Researcher: The target is a DUF7673 domain-containing protein from Paraburkholderia, possibly just one domain of it. The site spans helices and adjoining loops, mixing acidic and hydrophobic side chains. The binder is a nanobody, numbered sequentially rather than by an antibody scheme.

Target: MSTHDPFAAFMNKVLRGYPHNQSLIDEGRVALRRLYEFALGDTGESCVIAMVLLGLYDATRFPLPVQELRMLDRTLIDDVLRVLRMDLLAGSANIHHYFWGGEKIFEHLAKFWDFGE

Starting nanobody: QVKLEESGGGSVQAGGSLRLSCAASGHLPNVVNMGWFRQVPGKEREGVARISWKSGVTWYADSVRDRFTISQDNAKNTVYLQMNSLKLEDTAIYYCTLSKLRRSGGIEVTKVWGQGTQVTVSS

Predicted complex (target, then binder):
Amino acid sequence: MSTHDPFAAFMNKVLRGYPHNQSLIDEGRVALRRLYEFALGDTGESCVIAMVLLGLYDATRFPLPVQELRMLDRTLIDDVLRVLRMDLLAGSANIHHYFWGGEKIFEHLAKFWDFGE
Amino acid sequence: QVKLEESGGGSVQAGGSLRLSCAASGHLPNVVNMGWFRQVPGKEREGVARISWKSGVTWYADSVRDRFTISQDNAKNTVYLQMNSLKLEDTAIYYCTLSKLRRSGGIEVTKVWGQGTQVTVSS
Repeated sequence: MSTHDPFAAFMNKVLRGYPHNQSLIDEGRVALRRLYEFALGDTGESCVIAMVLLGLYDATRFPLPVQELRMLDRTLIDDVLRVLRMDLLAGSANIHHYFWGGEKIFEHLAKFWDFGE
Repeated sequence: QVKLEESGGGSVQAGGSLRLSCAASGHLPNVVNMGWFRQVPGKEREGVARISWKSGVTWYADSVRDRFTISQDNAKNTVYLQMNSLKLEDTAIYYCTLSKLRRSGGIEVTKVWGQGTQVTVSS
């Protein structure tokens, strides 16, 4: 099984490749932790953030209606963009690998909202 | 058309325990969780604990983690909050809540509130 990710390699070339990836990962990991804690809330915005995170984790089970992002306030949007930059531009791992115990953390979030049933 | 009936509040000395109950009745489709908020006069309401309707997954505010336990009796549509090792700062009005999720025409989470029950912790 290949470990090569040609999309990640392509995006690295587009963004000058190497020097910015660690900054994207560092900012993205902090934003991801903030968003995860917010997703354990009880508001419509919390639900949308949960859908974003789960969509990055497993798009087949958890499709993301992109227009729902319009309801998010600016602080939340900024963090979503940081996570997307990490996920799409740094290209080194699936989103759940940025957490210790990763898959369990995302499956917990899905159960928290009763998603995927 | 959802009605929440809280009970179990009252006064207790610091270090003591109380158990709150909240029974839900009425039209209950689309419920995603039940839980508790609290409000100290002059401050905003804050979430205390929540339990997911189907899965039973729990969430707790950091200030009550390891002291409070939320549980549910699905047969009676009732949730309980066991409050142990109570502190003076736990004094507040406690509100049972129930949240519904609708995805028709966008995401909408709406919350139903109980009338509130006073919990007073004294030294």

Modeller: Every structure and binding effect here is computed, not measured. Each step is compared with the baseline, the best design so far.

Researcher: Is the N33R, W59L variant expected to keep, gain or lose binding?

Modeller: It's predicted to gain, and becomes the baseline. In CDR1, Asn33 only grazes the target's Asp42. Arg33 forms a salt bridge with it, hydrogen-bonds to the Gly41 and Phe112 backbones, and lies against Phe112 and Trp113. In CDR2, Leu59 keeps tryptophan's contacts with the target's Leu40 and Phe112. Arginine looks the likelier cause, though neither swap is isolated.

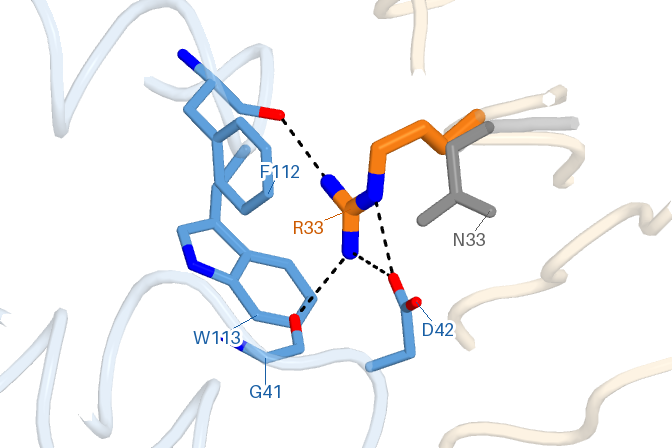
N33R beside the target's Gly41, Asp42, Phe112 and Trp113, with the old side chain gray, the new one orange and target residues blue. Each close-up shows one of several predicted models, with close polar atoms joined by dashes; only those that persist from model to model count as bonds in the text.

Researcher: Is binding lost with R50Q and S52G?

Modeller: Yes, predicted binding declines sharply, with no reliable placement. In CDR2, Arg50 pairs with the target's Asp42 and bonds to Leu40's backbone, while Ser52 bonds to Phe112's. Glutamine lacks the charge and glycine the hydroxyl, so either could matter.

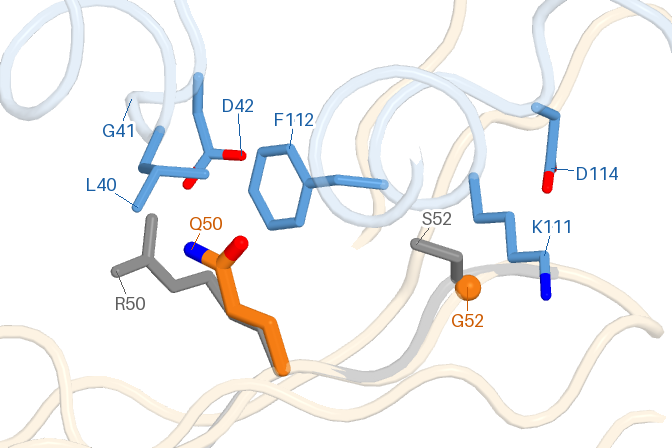
R50Q and S52G laid onto the baseline pose, near the target's Leu40, Asp42 and Phe112.

Researcher: Do S55D and R103Y do anything to binding?

Modeller: Yes, they're predicted to weaken it greatly, leaving the pose uncertain. CDR2's Ser55 hydrogen-bonds to the target's Lys111 backbone and Asp114, which might repel an aspartate. CDR3's Arg103 only brushes the target's Met51 and Phe115, so tyrosine's effect is unclear.

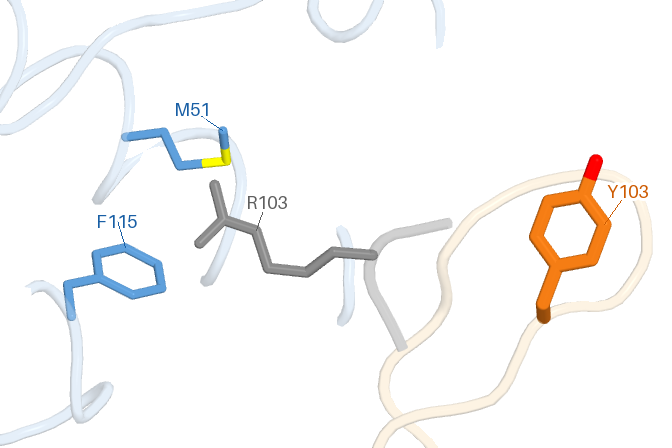
R103Y laid onto the baseline pose, near the target's Met51 and Phe115.

Researcher: Is the R33D, W53I variant stronger or weaker than the baseline?

Modeller: Much weaker in the prediction, without a dependable pose. Asp33 would face the target's Asp42 with like charge, plausibly turning attraction into repulsion. CDR2's Trp53 has little contact to lose, just skimming the target's Asp114.

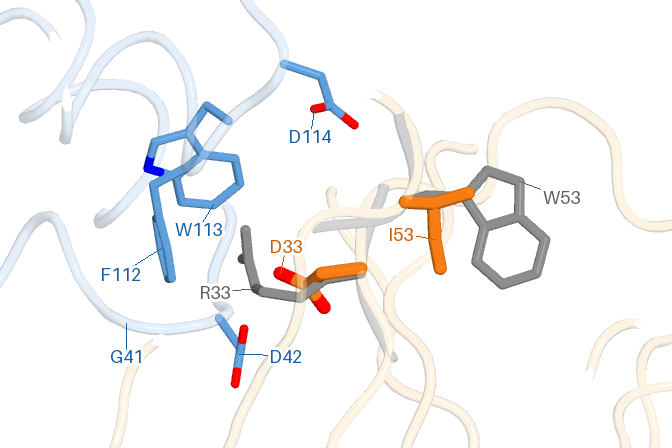
R33D and W53I laid onto the baseline pose, near the target's Asp42, Phe112 and Asp114.

Researcher: What should I expect from R33I with S99T?

Modeller: A predicted loss. Ile33 still touches the target's Phe112 and Trp113 but gives up the salt bridge and backbone bonds, suggesting hydrophobic contact alone is no substitute. In CDR3, Thr99 hardly reaches the target's Asp42, like serine before it.

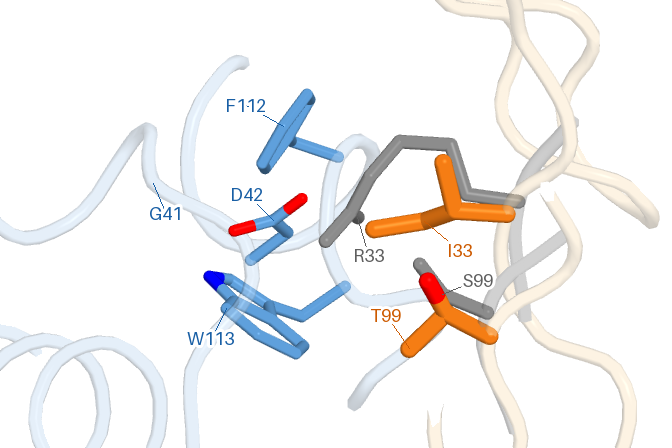
R33I and S99T near the target's Asp42, Phe112 and Trp113.

Researcher: Does binding drop with R50T and S52G?

Modeller: Yes, steeply in the model, and no trustworthy pose emerges. Threonine is too short and uncharged to replace Arg50's bridge to the target's Asp42. Glycine again removes Ser52's hydroxyl, so the causes remain entangled.

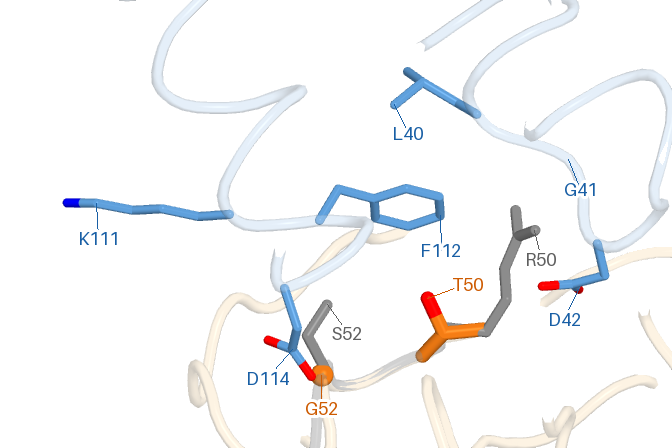
R50T and S52G laid onto the baseline pose, near the target's Leu40, Asp42 and Phe112.

Researcher: Do R50P and I107K make any difference?

Modeller: Yes, predicted binding is far weaker and the placement unresolved. Proline can't supply Arg50's polar bonds and may distort the strand. CDR3's Ile107 rests against the target's Gly44, Cys47, Val48, Met51 and Glu68, a largely nonpolar patch that lysine may fit poorly.

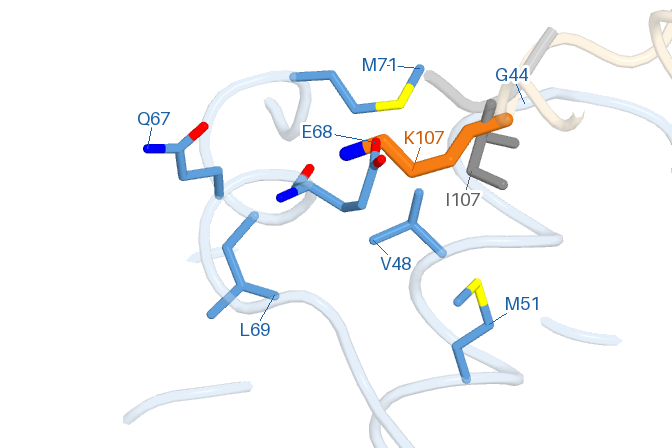
I107K laid onto the baseline pose, near the target's Val48, Met51 and Glu68.

Researcher: Which describes R50Y with S99D, stronger or weaker?

Modeller: Far weaker, as modelled. Tyr50 offers the target's Asp42 a hydrogen bond in place of a salt bridge, and Asp99 brings a negative charge close to it. The pose shifts, and the binder's Arg33 loses its own bridge and its bond to Phe112.

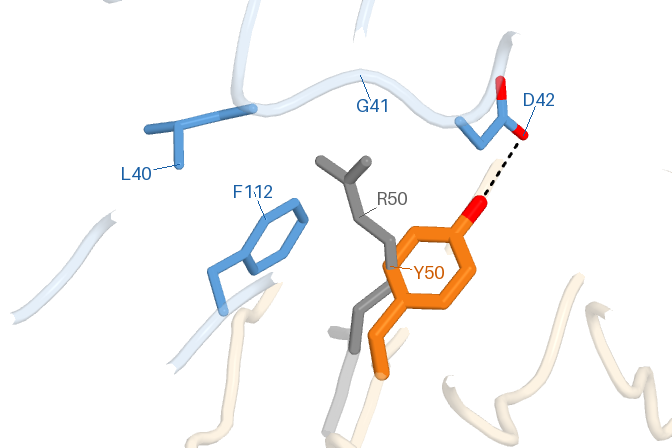
R50Y near the target's Leu40, Gly41, Asp42 and Phe112.

Researcher: Would V32Y with K54N keep, gain or lose binding?

Modeller: It's predicted to lose a great deal, and the pose is doubtful. CDR1's Val32 nestles against the target's Trp113 and Asp114, where tyrosine may be too bulky. In CDR2, Asn54 removes a positive charge beside that aspartate.

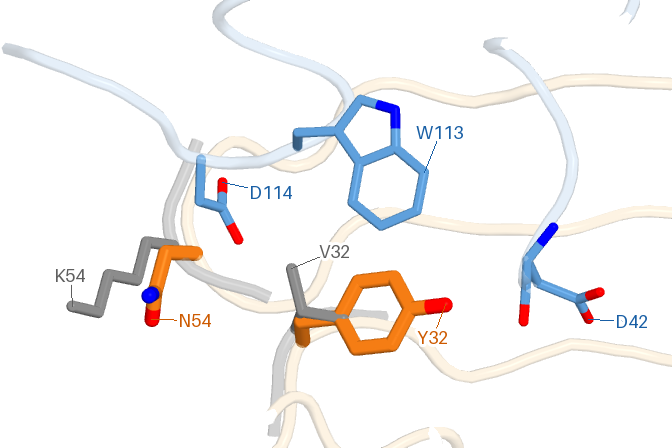
V32Y and K54N near the target's Trp113 and Asp114.

Researcher: Is binding lost with S55N and L101F?

Modeller: Yes, the computed decline is large, with no convincing placement. Asparagine may not fit serine's bonding arrangement with the target's Lys111 and Asp114. CDR3's Leu101 touches the target's Cys47, where a rigid ring might sit awkwardly.

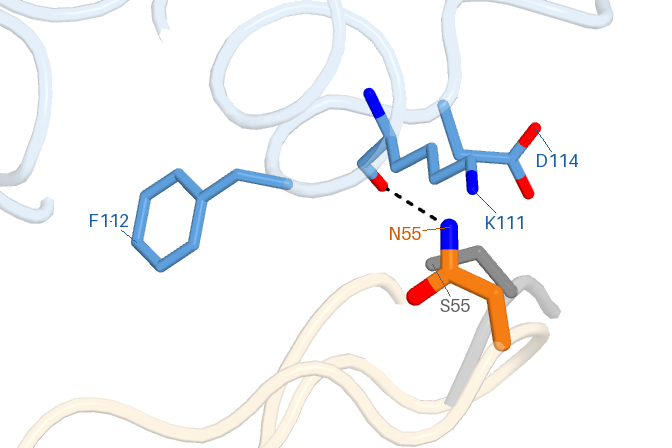
S55N near the target's Lys111, Phe112 and Asp114.

Researcher: Do L59M and V109L change anything?

Modeller: Yes, they weaken predicted binding. Met59 keeps leucine's contacts. In CDR3, Leu109 retains valine's contacts with the target's Thr43 and Trp113 but loses Gly44. The binder's Ser99 gains a hydrogen bond to Asp42, but Arg50's salt bridge disappears, perhaps the costlier change.

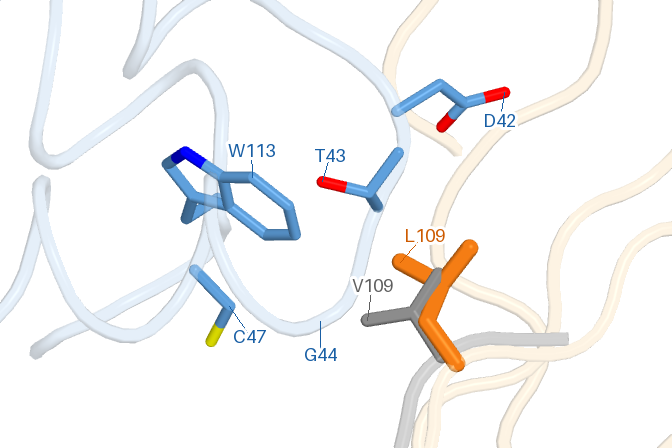
V109L near the target's Thr43, Gly44 and Trp113.

Researcher: Is V32I with S99L stronger or weaker than the baseline?

Modeller: Much stronger by prediction, so both swaps carry forward. Ile32 stays against the target's Trp113 and lets go of Asp114. Leu99 reaches Asp42 and Trp113, probably filling space serine leaves empty, although the binder's Arg33 and Val109 lose touch with Trp113. The swaps' shares can't be separated.

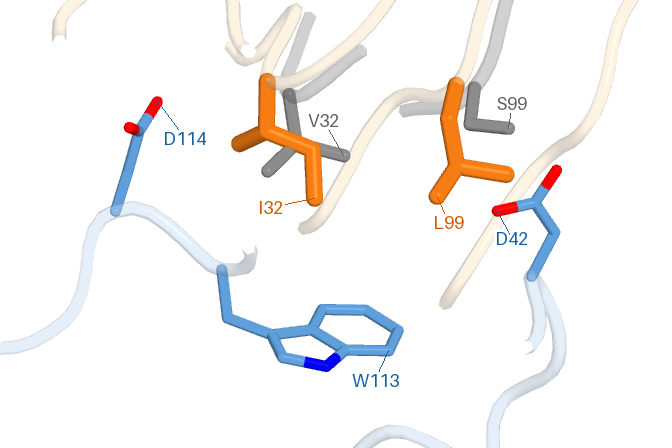
V32I and S99L near the target's Asp42, Trp113 and Asp114.

Researcher: What is expected of I32V with R33N?

Modeller: A large predicted loss, with no settled pose. Both restore starting residues. Valine offers the target's Trp113 less surface, and asparagine can't bridge to Asp42. The starting design does dock with this pair, so those contacts don't explain everything.

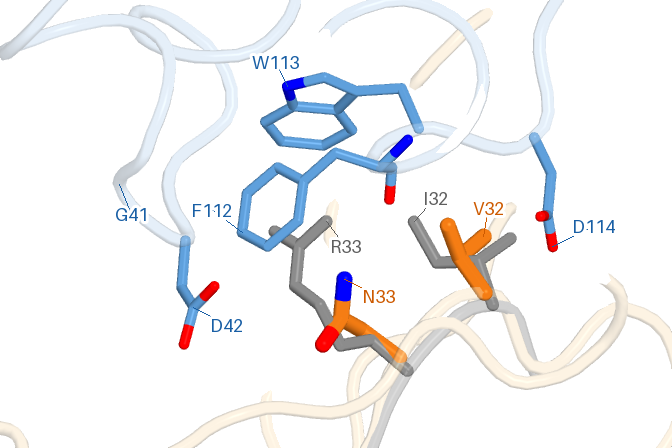
I32V and R33N laid onto the baseline pose, near the target's Asp42, Phe112 and Trp113.

Researcher: Does binding fall with L101R and I107S?

Modeller: No, predicted binding rises, and this becomes the baseline. Arg101 leaves the target's Cys47 and hydrogen-bonds to Trp113's backbone. Ser107 gives up Val48 and Met51, keeps Cys47 and hydrogen-bonds to Glu68. Well-placed polar bonds seem to outweigh the lost hydrophobic contact.

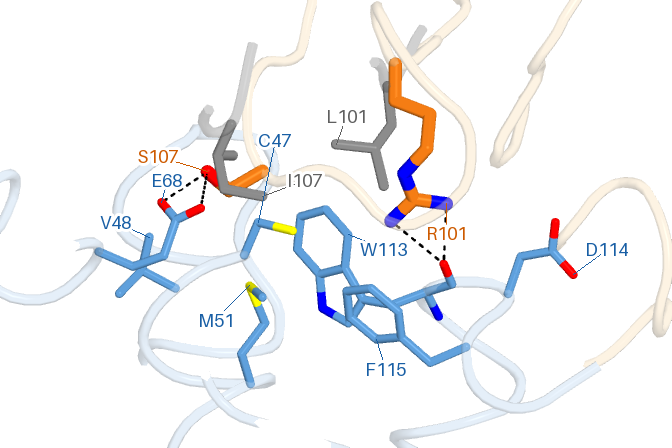
L101R and I107S near the target's Cys47, Met51, Glu68 and Trp113.

Researcher: Do R33W and S107K affect binding?

Modeller: Yes, they're predicted to weaken it severely. Trp33 leans on the target's Asp42 and Phe112 without arginine's polar bonds, and the binder's Arg50 loses its bridge too. Lys107 touches the target's Met51 and Glu68, but forms neither serine's hydrogen bond nor a salt bridge.

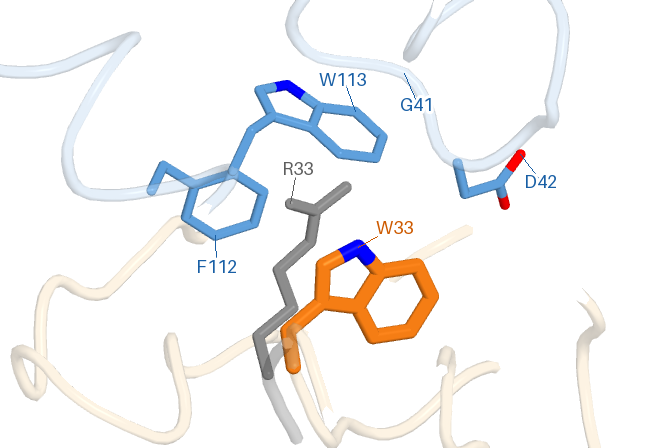
R33W near the target's Gly41, Asp42, Phe112 and Trp113.

Researcher: Is R50H with K54Y a stronger binder or a weaker one?

Modeller: Far weaker, the predictions say, with the placement uncertain. Histidine is shorter than Arg50 and mostly neutral, a poor partner for the target's Asp42. Tyrosine also removes the salt bridge Lys54 now makes with the target's Asp114.

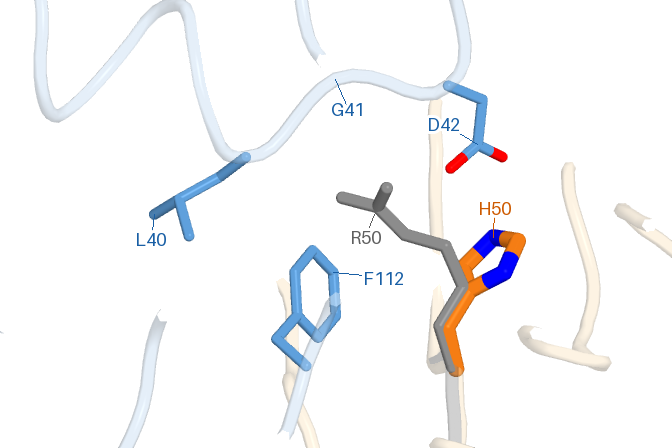
R50H laid onto the baseline pose, near the target's Leu40, Asp42 and Phe112.

Researcher: Which design comes out best?

Modeller: The one carrying V32I, N33R, W59L, S99L, L101R and I107S. Its predicted binding far exceeds the start's, with a confidently modelled interface.

Final nanobody: QVKLEESGGGSVQAGGSLRLSCAASGHLPNVIRMGWFRQVPGKEREGVARISWKSGVTLYADSVRDRFTISQDNAKNTVYLQMNSLKLEDTAIYYCTLLKRRRSGGSEVTKVWGQGTQVTVSS

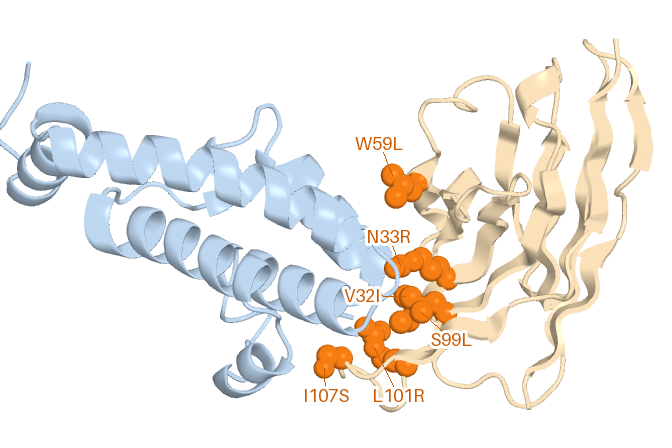
The final complex, with the target pale blue, the binder pale orange and side chains that differ from the start as orange spheres.

Researcher: What does this target want from a binder?

Modeller: The predictions favor positive charge around the target's Asp42, from the binder's Arg33, Arg50 and Lys111, and beside Asp114, from Lys54. They favor hydrogen-bond donors facing the target's backbone from Lys111 to Trp113: the binder's Arg33, Ser52, Ser55 and Arg101. Moderate aliphatic side chains suit the hydrophobic surfaces, with Ile32 and Leu99 against the target's Trp113, Leu59 against Leu40 and Phe112, and Val109 against Thr43. A small hydroxyl at binder position 107 suits the target's Glu68.

The predictions disfavor replacing Arg33 or Arg50, putting acids near the target's aspartates, and placing aromatic bulk at 32 or lysine at 107. Since every swap comes paired, each preference is an inference.